# A helical minibinder for a Pseudobutyrivibrio amidase

The starting design is a 70-residue minibinder that lies against its target, a nicotinamidase-related amidase from Pseudobutyrivibrio, mainly through two helices. All structures and outcomes here come from computer models, and none has been checked by experiment.

Target sequence: MKILLVIDVQQRYLKNYKPDLVERVNNRIAEAIKKDIPVVYVRNTGRSGNDDNFDLAESLLIESDCVFKKRLPSAFSNADFEPFLNKMNVDTINVVGVDGRCCVSRTVMDALDRGYGVHLLMDAIEAHNDKFYYTELKTMEQNGAVAHMKLEKM

Starting binder: HRILTVEEAEREAEALMADGDADADQFDEILDAIQERKIYVRSRGGRSRRGKAEQRRLDYALFDIYNHMN

The predicted pose of the binder on its target:
Amino acid sequence: MKILLVIDVQQRYLKNYKPDLVERVNNRIAEAIKKDIPVVYVRNTGRSGNDDNFDLAESLLIESDCVFKKRLPSAFSNADFEPFLNKMNVDTINVVGVDGRCCVSRTVMDALDRGYGVHLLMDAIEAHNDKFYYTELKTMEQNGAVAHMKLEKM
Amino acid sequence: HRILTVEEAEREAEALMADGDADADQFDEILDAIQERKIYVRSRGGRSRRGKAEQRRLDYALFDIYNHMN
Repeated sequence: MKILLVIDVQQRYLKNYKPDLVERVNNRIAEAIKKDIPVVYVRNTGRSGNDDNFDLAESLLIESDCVFKKRLPSAFSNADFEPFLNKMNVDTINVVGVDGRCCVSRTVMDALDRGYGVHLLMDAIEAHNDKFYYTELKTMEQNGAVAHMKLEKM
Repeated sequence: HRILTVEEAEREAEALMADGDADADQFDEILDAIQERKIYVRSRGGRSRRGKAEQRRLDYALFDIYNHMN
């Protein structure tokens, strides 16, 4: 089974990215809904678990109640995340979100280490600057992630 | 050009976050230095237990800085 994983698309971070980031993410969410692919969200909280000002982006399409909080880079740091994937018999994770050099990369590497198929939807992934981002992407691909450019289907 | 050690990257990140006058360019520099160290660790056996542990420490430092800036 496949999911679309939306990583850290939160209002507080949008200033770091191109103005159309959420639109690009929403296009992939809409595609997932059309194809009956479940949409799962991950978001940061503060290190202490403080939730103030950590809301998902205002314009982000919310198509499920599946939202996992984390205080560390990886979505797998939430102890409920992998059990949820197992319950749904997930084997393949389509990835969108931010930051391509941080939480996206750590989550992708952890998923690959656990034997999940990982598909990077590159039109909806962004790093706050592109220095070393290409190298990070190459590492994810060398470890088995499949990168999809704009217009490539999920 | 010198690549920071994991310990140096952690110390410099912590010091910069404690500096009330640090600007965005200074944070970008430490983020890039941390990323450069990750690349080095990967080239020297990044899938070993030690290499994985060092990469996790560096990712925690990246995460802390990213959230501090935002």

On binder helix 2, D32, Q35, E36 and I39 surround the target's F132. D32 also forms salt bridges with the target's R101 and K131, while the binder's K38 and R42 pair with the target's E136. On helix 3, D59 pairs with the target's R106, and F63 nestles among target residues N44, R71, L72, P73, C102 and C103. The binder ends with N70, which hydrogen-bonds to the target's R12 and N16.

Each step is compared with the working design, the best one so far. Substitutions are always in the binder.

## Helix 2 and the patch around target F132

Step 1 changes D to E at position 32, and predicted binding is essentially unchanged. The longer acid still touches the target's F132 but loses the salt bridges to R101 and K131, at little apparent cost in this setting. The working design keeps D32.

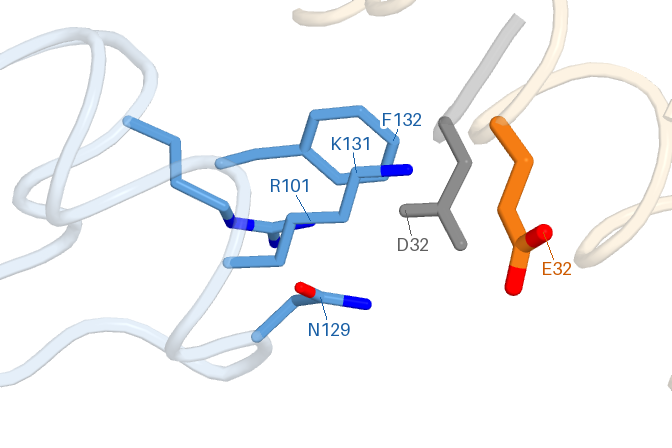
D to E at position 32 near target R101, K131 and F132, with the old side chain in gray, the new one in orange and target residues in blue. In every panel, a dashed line is a polar contact in that particular model; the text follows the consensus of the predictions, so the two can differ.

Step 2 combines D to E at position 28 with Q to F at position 35, for a predicted gain. Position 28 moves its hydrogen bond from the target's H128 to N129. F35 keeps the glutamine's contacts with target R101 and F132 and adds E136, although the binder's D32 loses its bridge to R101. An aromatic ring plausibly suits the neighboring phenylalanine and the flat face of an arginine, but this step cannot divide the credit. Both substitutions enter the working design.

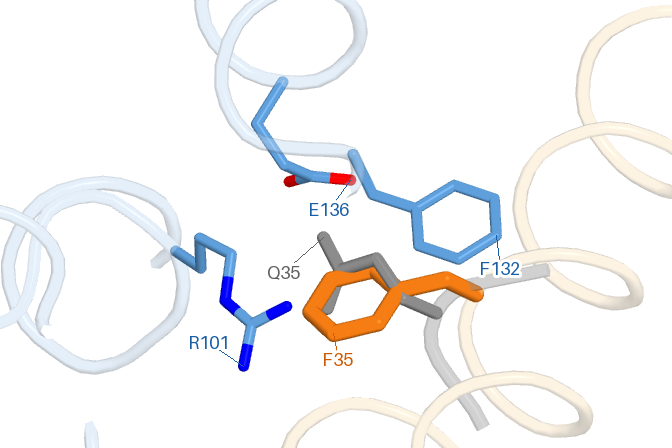
Q to F at position 35, with target R101, F132 and E136.

## Both helices along target residues 101–106 and 129–136

Step 3 substitutes D to M at position 59, and the modelled interaction gets much weaker. Methionine cannot replace the aspartate's salt bridge to the target's R106, and the binder no longer has a reliable placement. D59 stays.

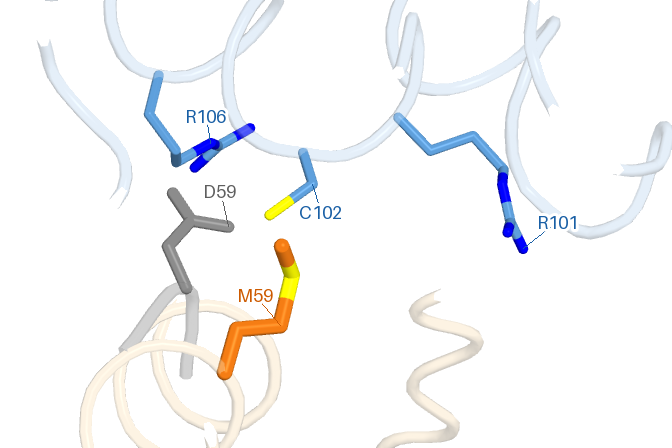
D to M at position 59, with target R101, C102 and R106.

Step 4, F to W at position 35, brings a large predicted loss. Tryptophan touches the same target residues, R101, F132 and E136, but the binder's E36 leaves F132 and its K38 loses the bridge to E136. The larger ring may be pushing its neighbors out of place, and it is not kept.

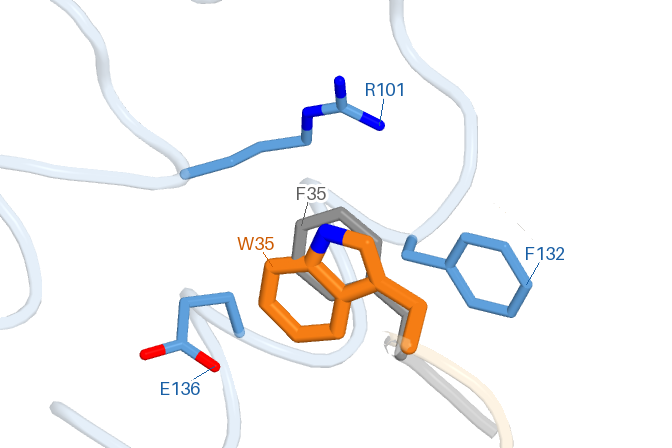
F to W at position 35, with target R101, F132 and E136.

In step 5, E to K at position 28, predicted affinity falls sharply. A hydrogen bond to the target's N129 becomes simple packing. The binder's D32 also shifts from target K131 and F132 toward R101 and N129, and its K52 loses a bridge to target D113. A positive charge may be unwelcome near this basic patch. E28 remains.

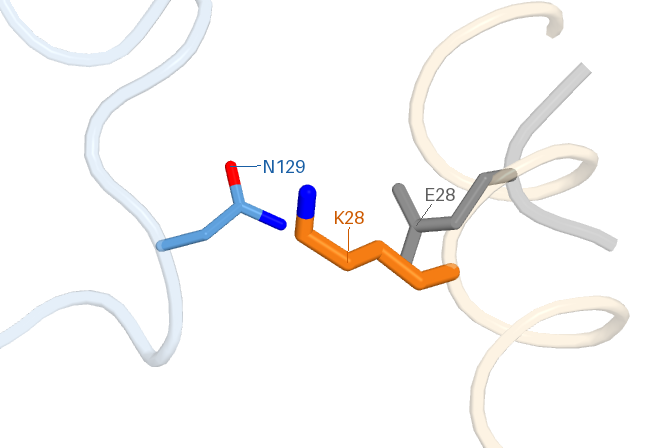
E to K at position 28, with target N129.

Step 6 makes the substitution D to N at position 59, and predicted binding is reduced. Asparagine has nearly the same shape and still rests against the target's R106, but forms no salt bridge. Together with step 3, this suggests that the negative charge matters, so D59 is retained.

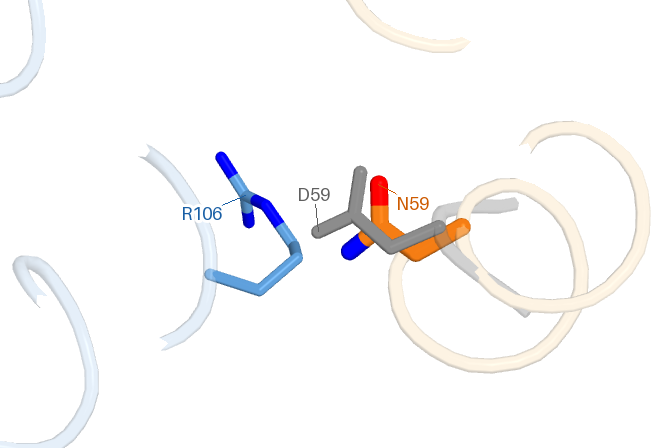
D to N at position 59, with target R106.

Step 7 pairs F to Y at position 35 with L to K at position 62, and is predicted to impair binding greatly. Both new side chains hydrogen-bond to the backbone of the target's R101. However, position 62 stops packing against target C102, and the binder's E28 and Y66 lose hydrogen bonds to target N129 and R101. Either substitution could be responsible, and neither is kept.

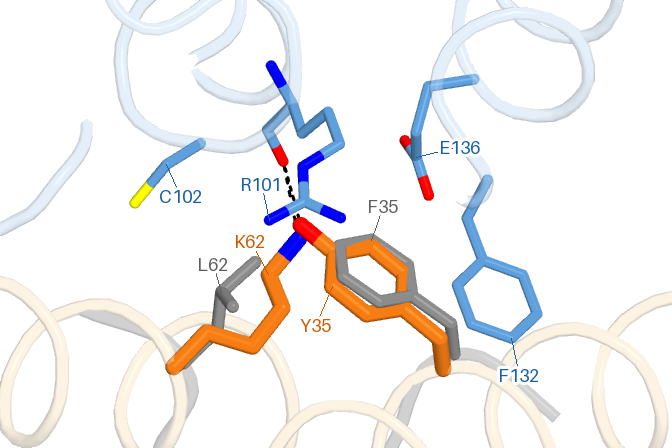
F to Y at position 35 and L to K at position 62, with target R101, C102, F132 and E136.

Step 8 tries D to E at position 32 again, now alongside E28 and F35, and the result is a large predicted loss. Glutamate preserves the packing on target K131 and F132 and the bridge to K131, while the binder's E28 loses its hydrogen bond to target N129. These contacts hardly explain so large a drop. D32 stays, and the contrast with step 1 shows that a substitution's effect can depend on the surrounding sequence.

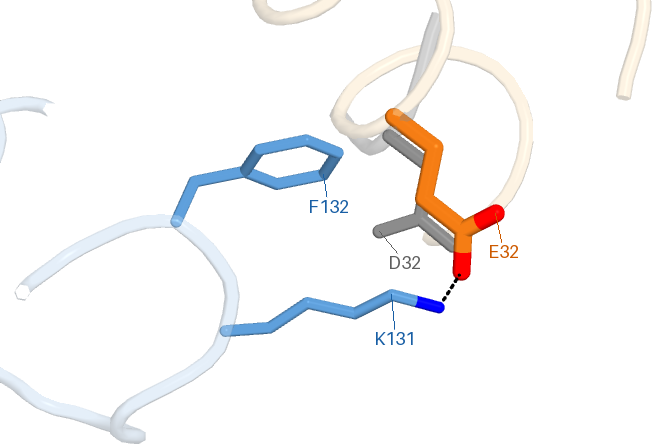
D to E at position 32, with target K131 and F132.

With step 9, E to R at position 36, predicted affinity rises. Arginine lies against the target's F132 as glutamate did, despite bringing a like charge close to K131. Elsewhere, the binder's loop residue R47 gains a hydrogen bond to target N143. Arginine may make a better partner for the aromatic ring, though the contacts do not establish this. R36 joins the working design.

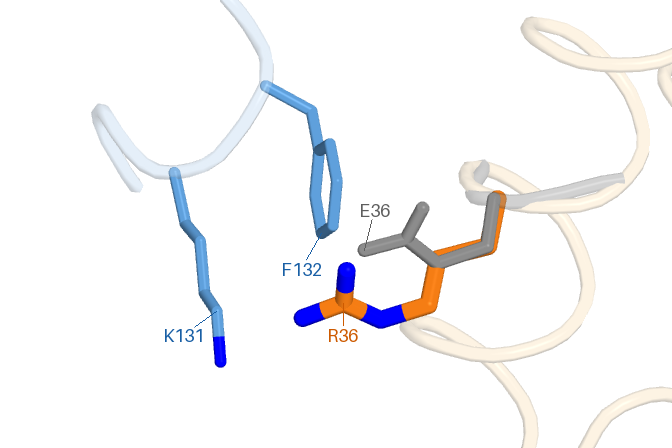
E to R at position 36, with target K131 and F132.

Step 10 changes L to E at position 62, and predicted binding is greatly reduced. Glutamate still touches the target's C102, but helix 2 loses contacts: F35 with target R101, K38 with target E136, and the hydrogen bond from R42 to target T139. A charge at this packing site may shift how the whole binder sits. L62 is kept.

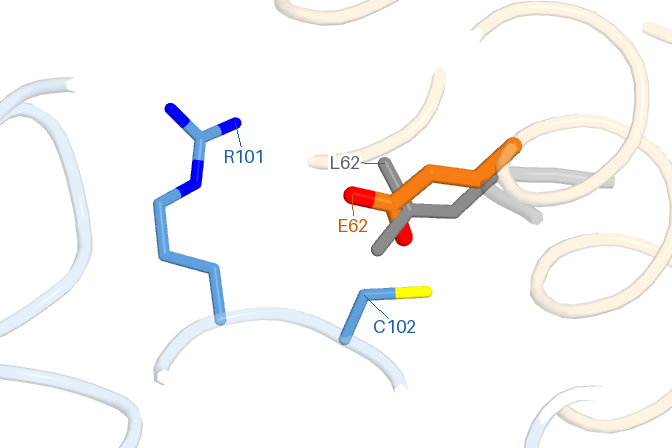
L to E at position 62, with target R101 and C102.

Step 11 introduces A to E at position 24 and R to E at position 36, and the modelled interaction gets weaker. Position 24 has no lasting target contact with either residue. E36 still touches the target's F132 and removes the like-charge pairing with K131. The result agrees with the preference for arginine in step 9, although position 24 may contribute. Both substitutions are dropped.

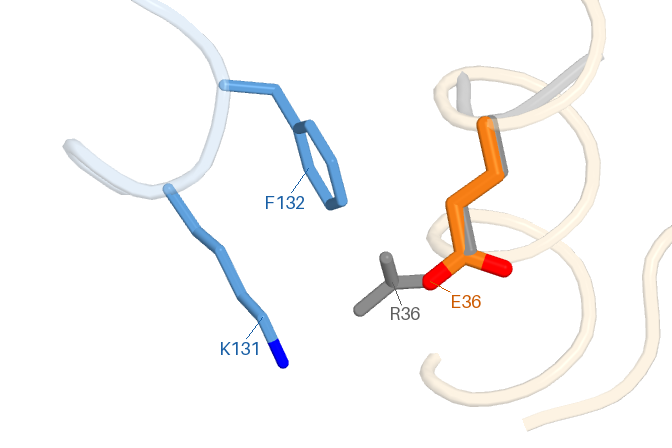
R to E at position 36, with target K131 and F132.

Step 12 combines D to T at position 23 with L to I at position 62, leaving predicted binding about the same. Position 23, in a loop, makes no consistent target contact before or after. Isoleucine meets the target's C102 as leucine does, so a branched hydrophobic residue of the same size seems acceptable. The working design does not change.

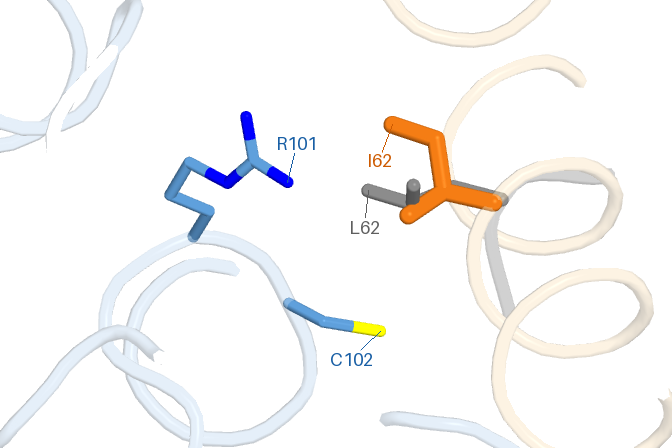
L to I at position 62, with target R101 and C102.

In step 13, A to R at position 33 and F to Q at position 35 give a large predicted loss. Neither residue at position 33 holds a target contact. Q35 touches the target's F132 and hydrogen-bonds to E136 but no longer packs against R101, while the binder's L62 and Y66 leave target C102 and D99. Removing the ring is the likelier cause, though the pair cannot prove it. Neither is carried forward.

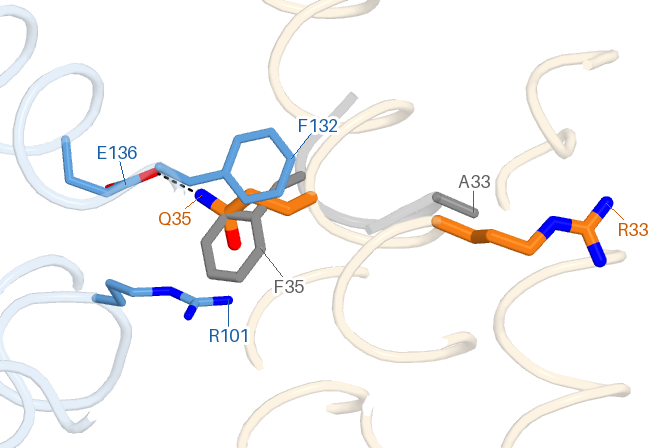
F to Q at position 35 and A to R at position 33, with target R101, F132 and E136.

Step 14 makes the substitutions E to D at position 28 and F to K at position 35, and predicted affinity falls steeply. In the working design, E28 by now only grazes the target's N129, whereas F35 contacts R101, F132 and E136. The variant has no dependable pose from which to read new contacts. A lysine in place of the ring, beside target R101, is a plausible culprit. Both are discarded.

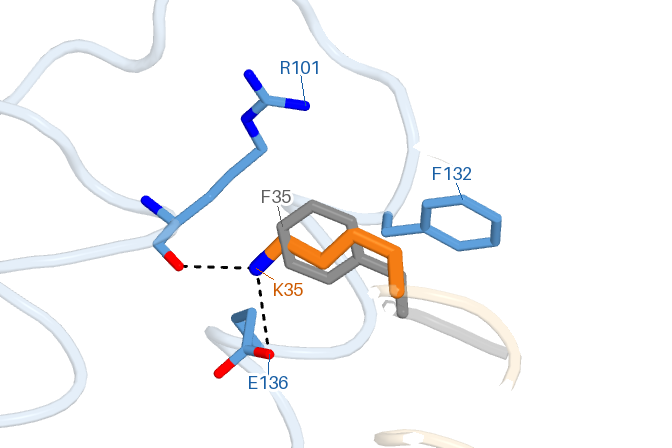
F to K at position 35, with target R101, F132 and E136.

## The C-terminus, helix 3 and the neighboring face of helix 2

Step 15, D to K at position 59 with N to D at position 70, is predicted to impair binding severely. The original residues bridge to the target's R106 and contact its R12, Y13 and N16, respectively, but the variant cannot be placed with confidence. Lysine facing R106 would be repulsive, in line with steps 3 and 6. The effect of D70 alone is unknown, and neither is kept.

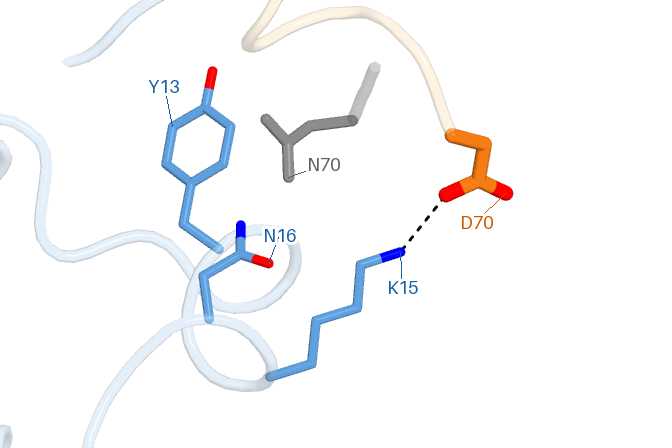
N to D at position 70, with target Y13, K15 and N16.

Step 16 pairs D to L at position 32 with F to Y at position 63, for a predicted loss. L32 keeps the packing on target K131 and F132 but cannot form the salt bridge, and the binder's R36 moves away from both. Y63 retains the phenylalanine's contacts and adds a hydrogen bond to target N44. That bond does not rescue the pair, and D32 and F63 stay.

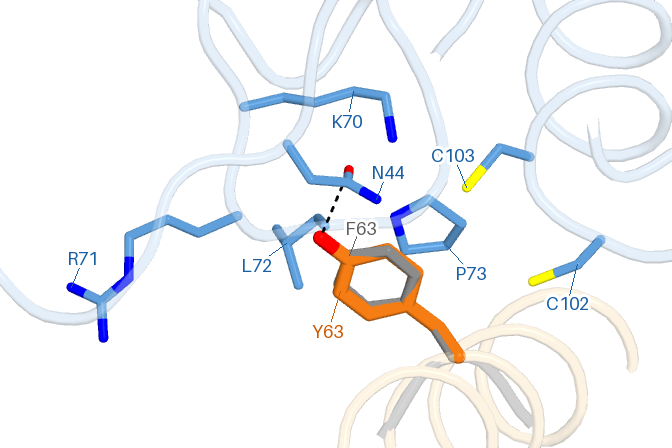
F to Y at position 63, with target N44, R71, L72, P73, C102 and C103.

Step 17 changes K to I at position 38 and L to M at position 62, and the modelled interaction gets far weaker. Isoleucine gives up the salt bridge to the target's E136 and only brushes E136 and R106. Methionine still packs against target C102. The lost bridge is the more visible explanation, but neither substitution is tested alone. Both are set aside.

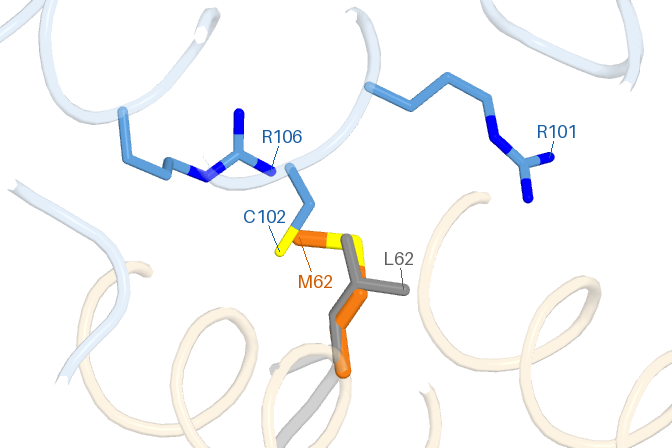
L to M at position 62, with target R101, C102 and R106.

Step 18 substitutes F to Q at position 35 by itself, and predicted binding is strongly reduced. Glutamine holds on to the target's F132 but loses R101 and E136. This isolates the value of F35, which stays, and suggests that its removal was enough to account for step 13.

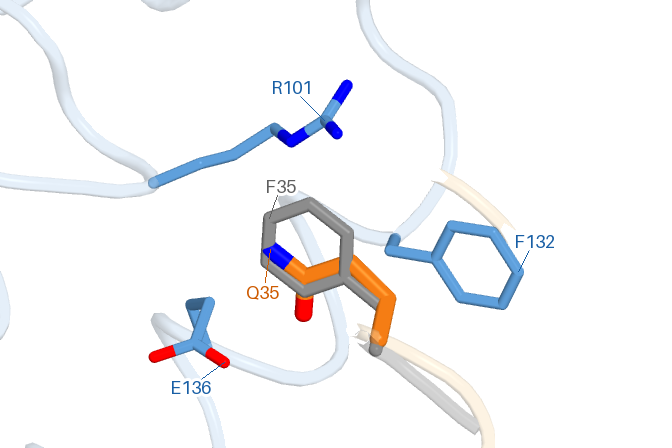
F to Q at position 35, with target R101, F132 and E136.

## The resulting design and the target's preferences

The best design carries D to E at position 28, Q to F at position 35 and E to R at position 36. It is predicted to bind better than the starting design, and its interface is modelled with confidence.

Final binder: HRILTVEEAEREAEALMADGDADADQFEEILDAIFRRKIYVRSRGGRSRRGKAEQRRLDYALFDIYNHMN

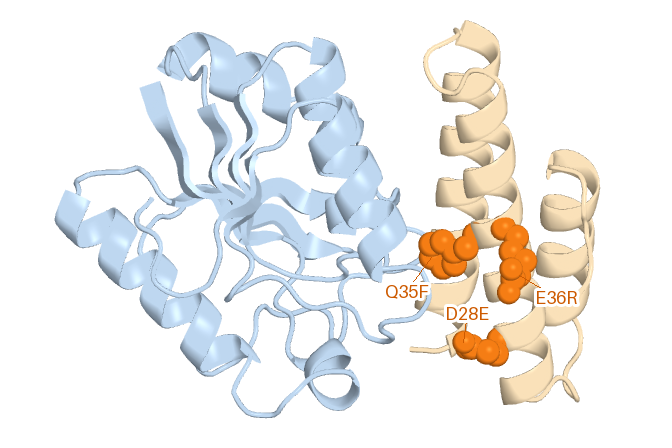
The whole final complex, with the target in pale blue, the binder in pale orange and side chains that differ from the start as orange spheres.

On binder helix 2, the predictions favor phenylalanine at position 35, against the target's R101, F132 and E136. Both bulkier tryptophan and polar glutamine do much worse. They also favor arginine over glutamate at 36, a short acid at 32 beside target K131, and glutamate over lysine at 28. The binder's K38 and R42 supply positive charges for target E136, and I39 adds hydrophobic packing on F132, though these three are not tested individually.

On helix 3, the predictions favor aspartate at 59 opposite the target's R106, and leucine or isoleucine at 62 against C102. The binder's aromatic Y60 and F63 cover target L72 and P73, and its N70 reaches target R12, Y13 and N16, but their individual contributions remain open.

The changes to avoid, by these predictions, are removing the negative charge at 59, putting a charge at 62 and replacing the phenylalanine at 35. An added hydrogen bond is not enough to expect tighter binding, since several variants gain one and still fare worse.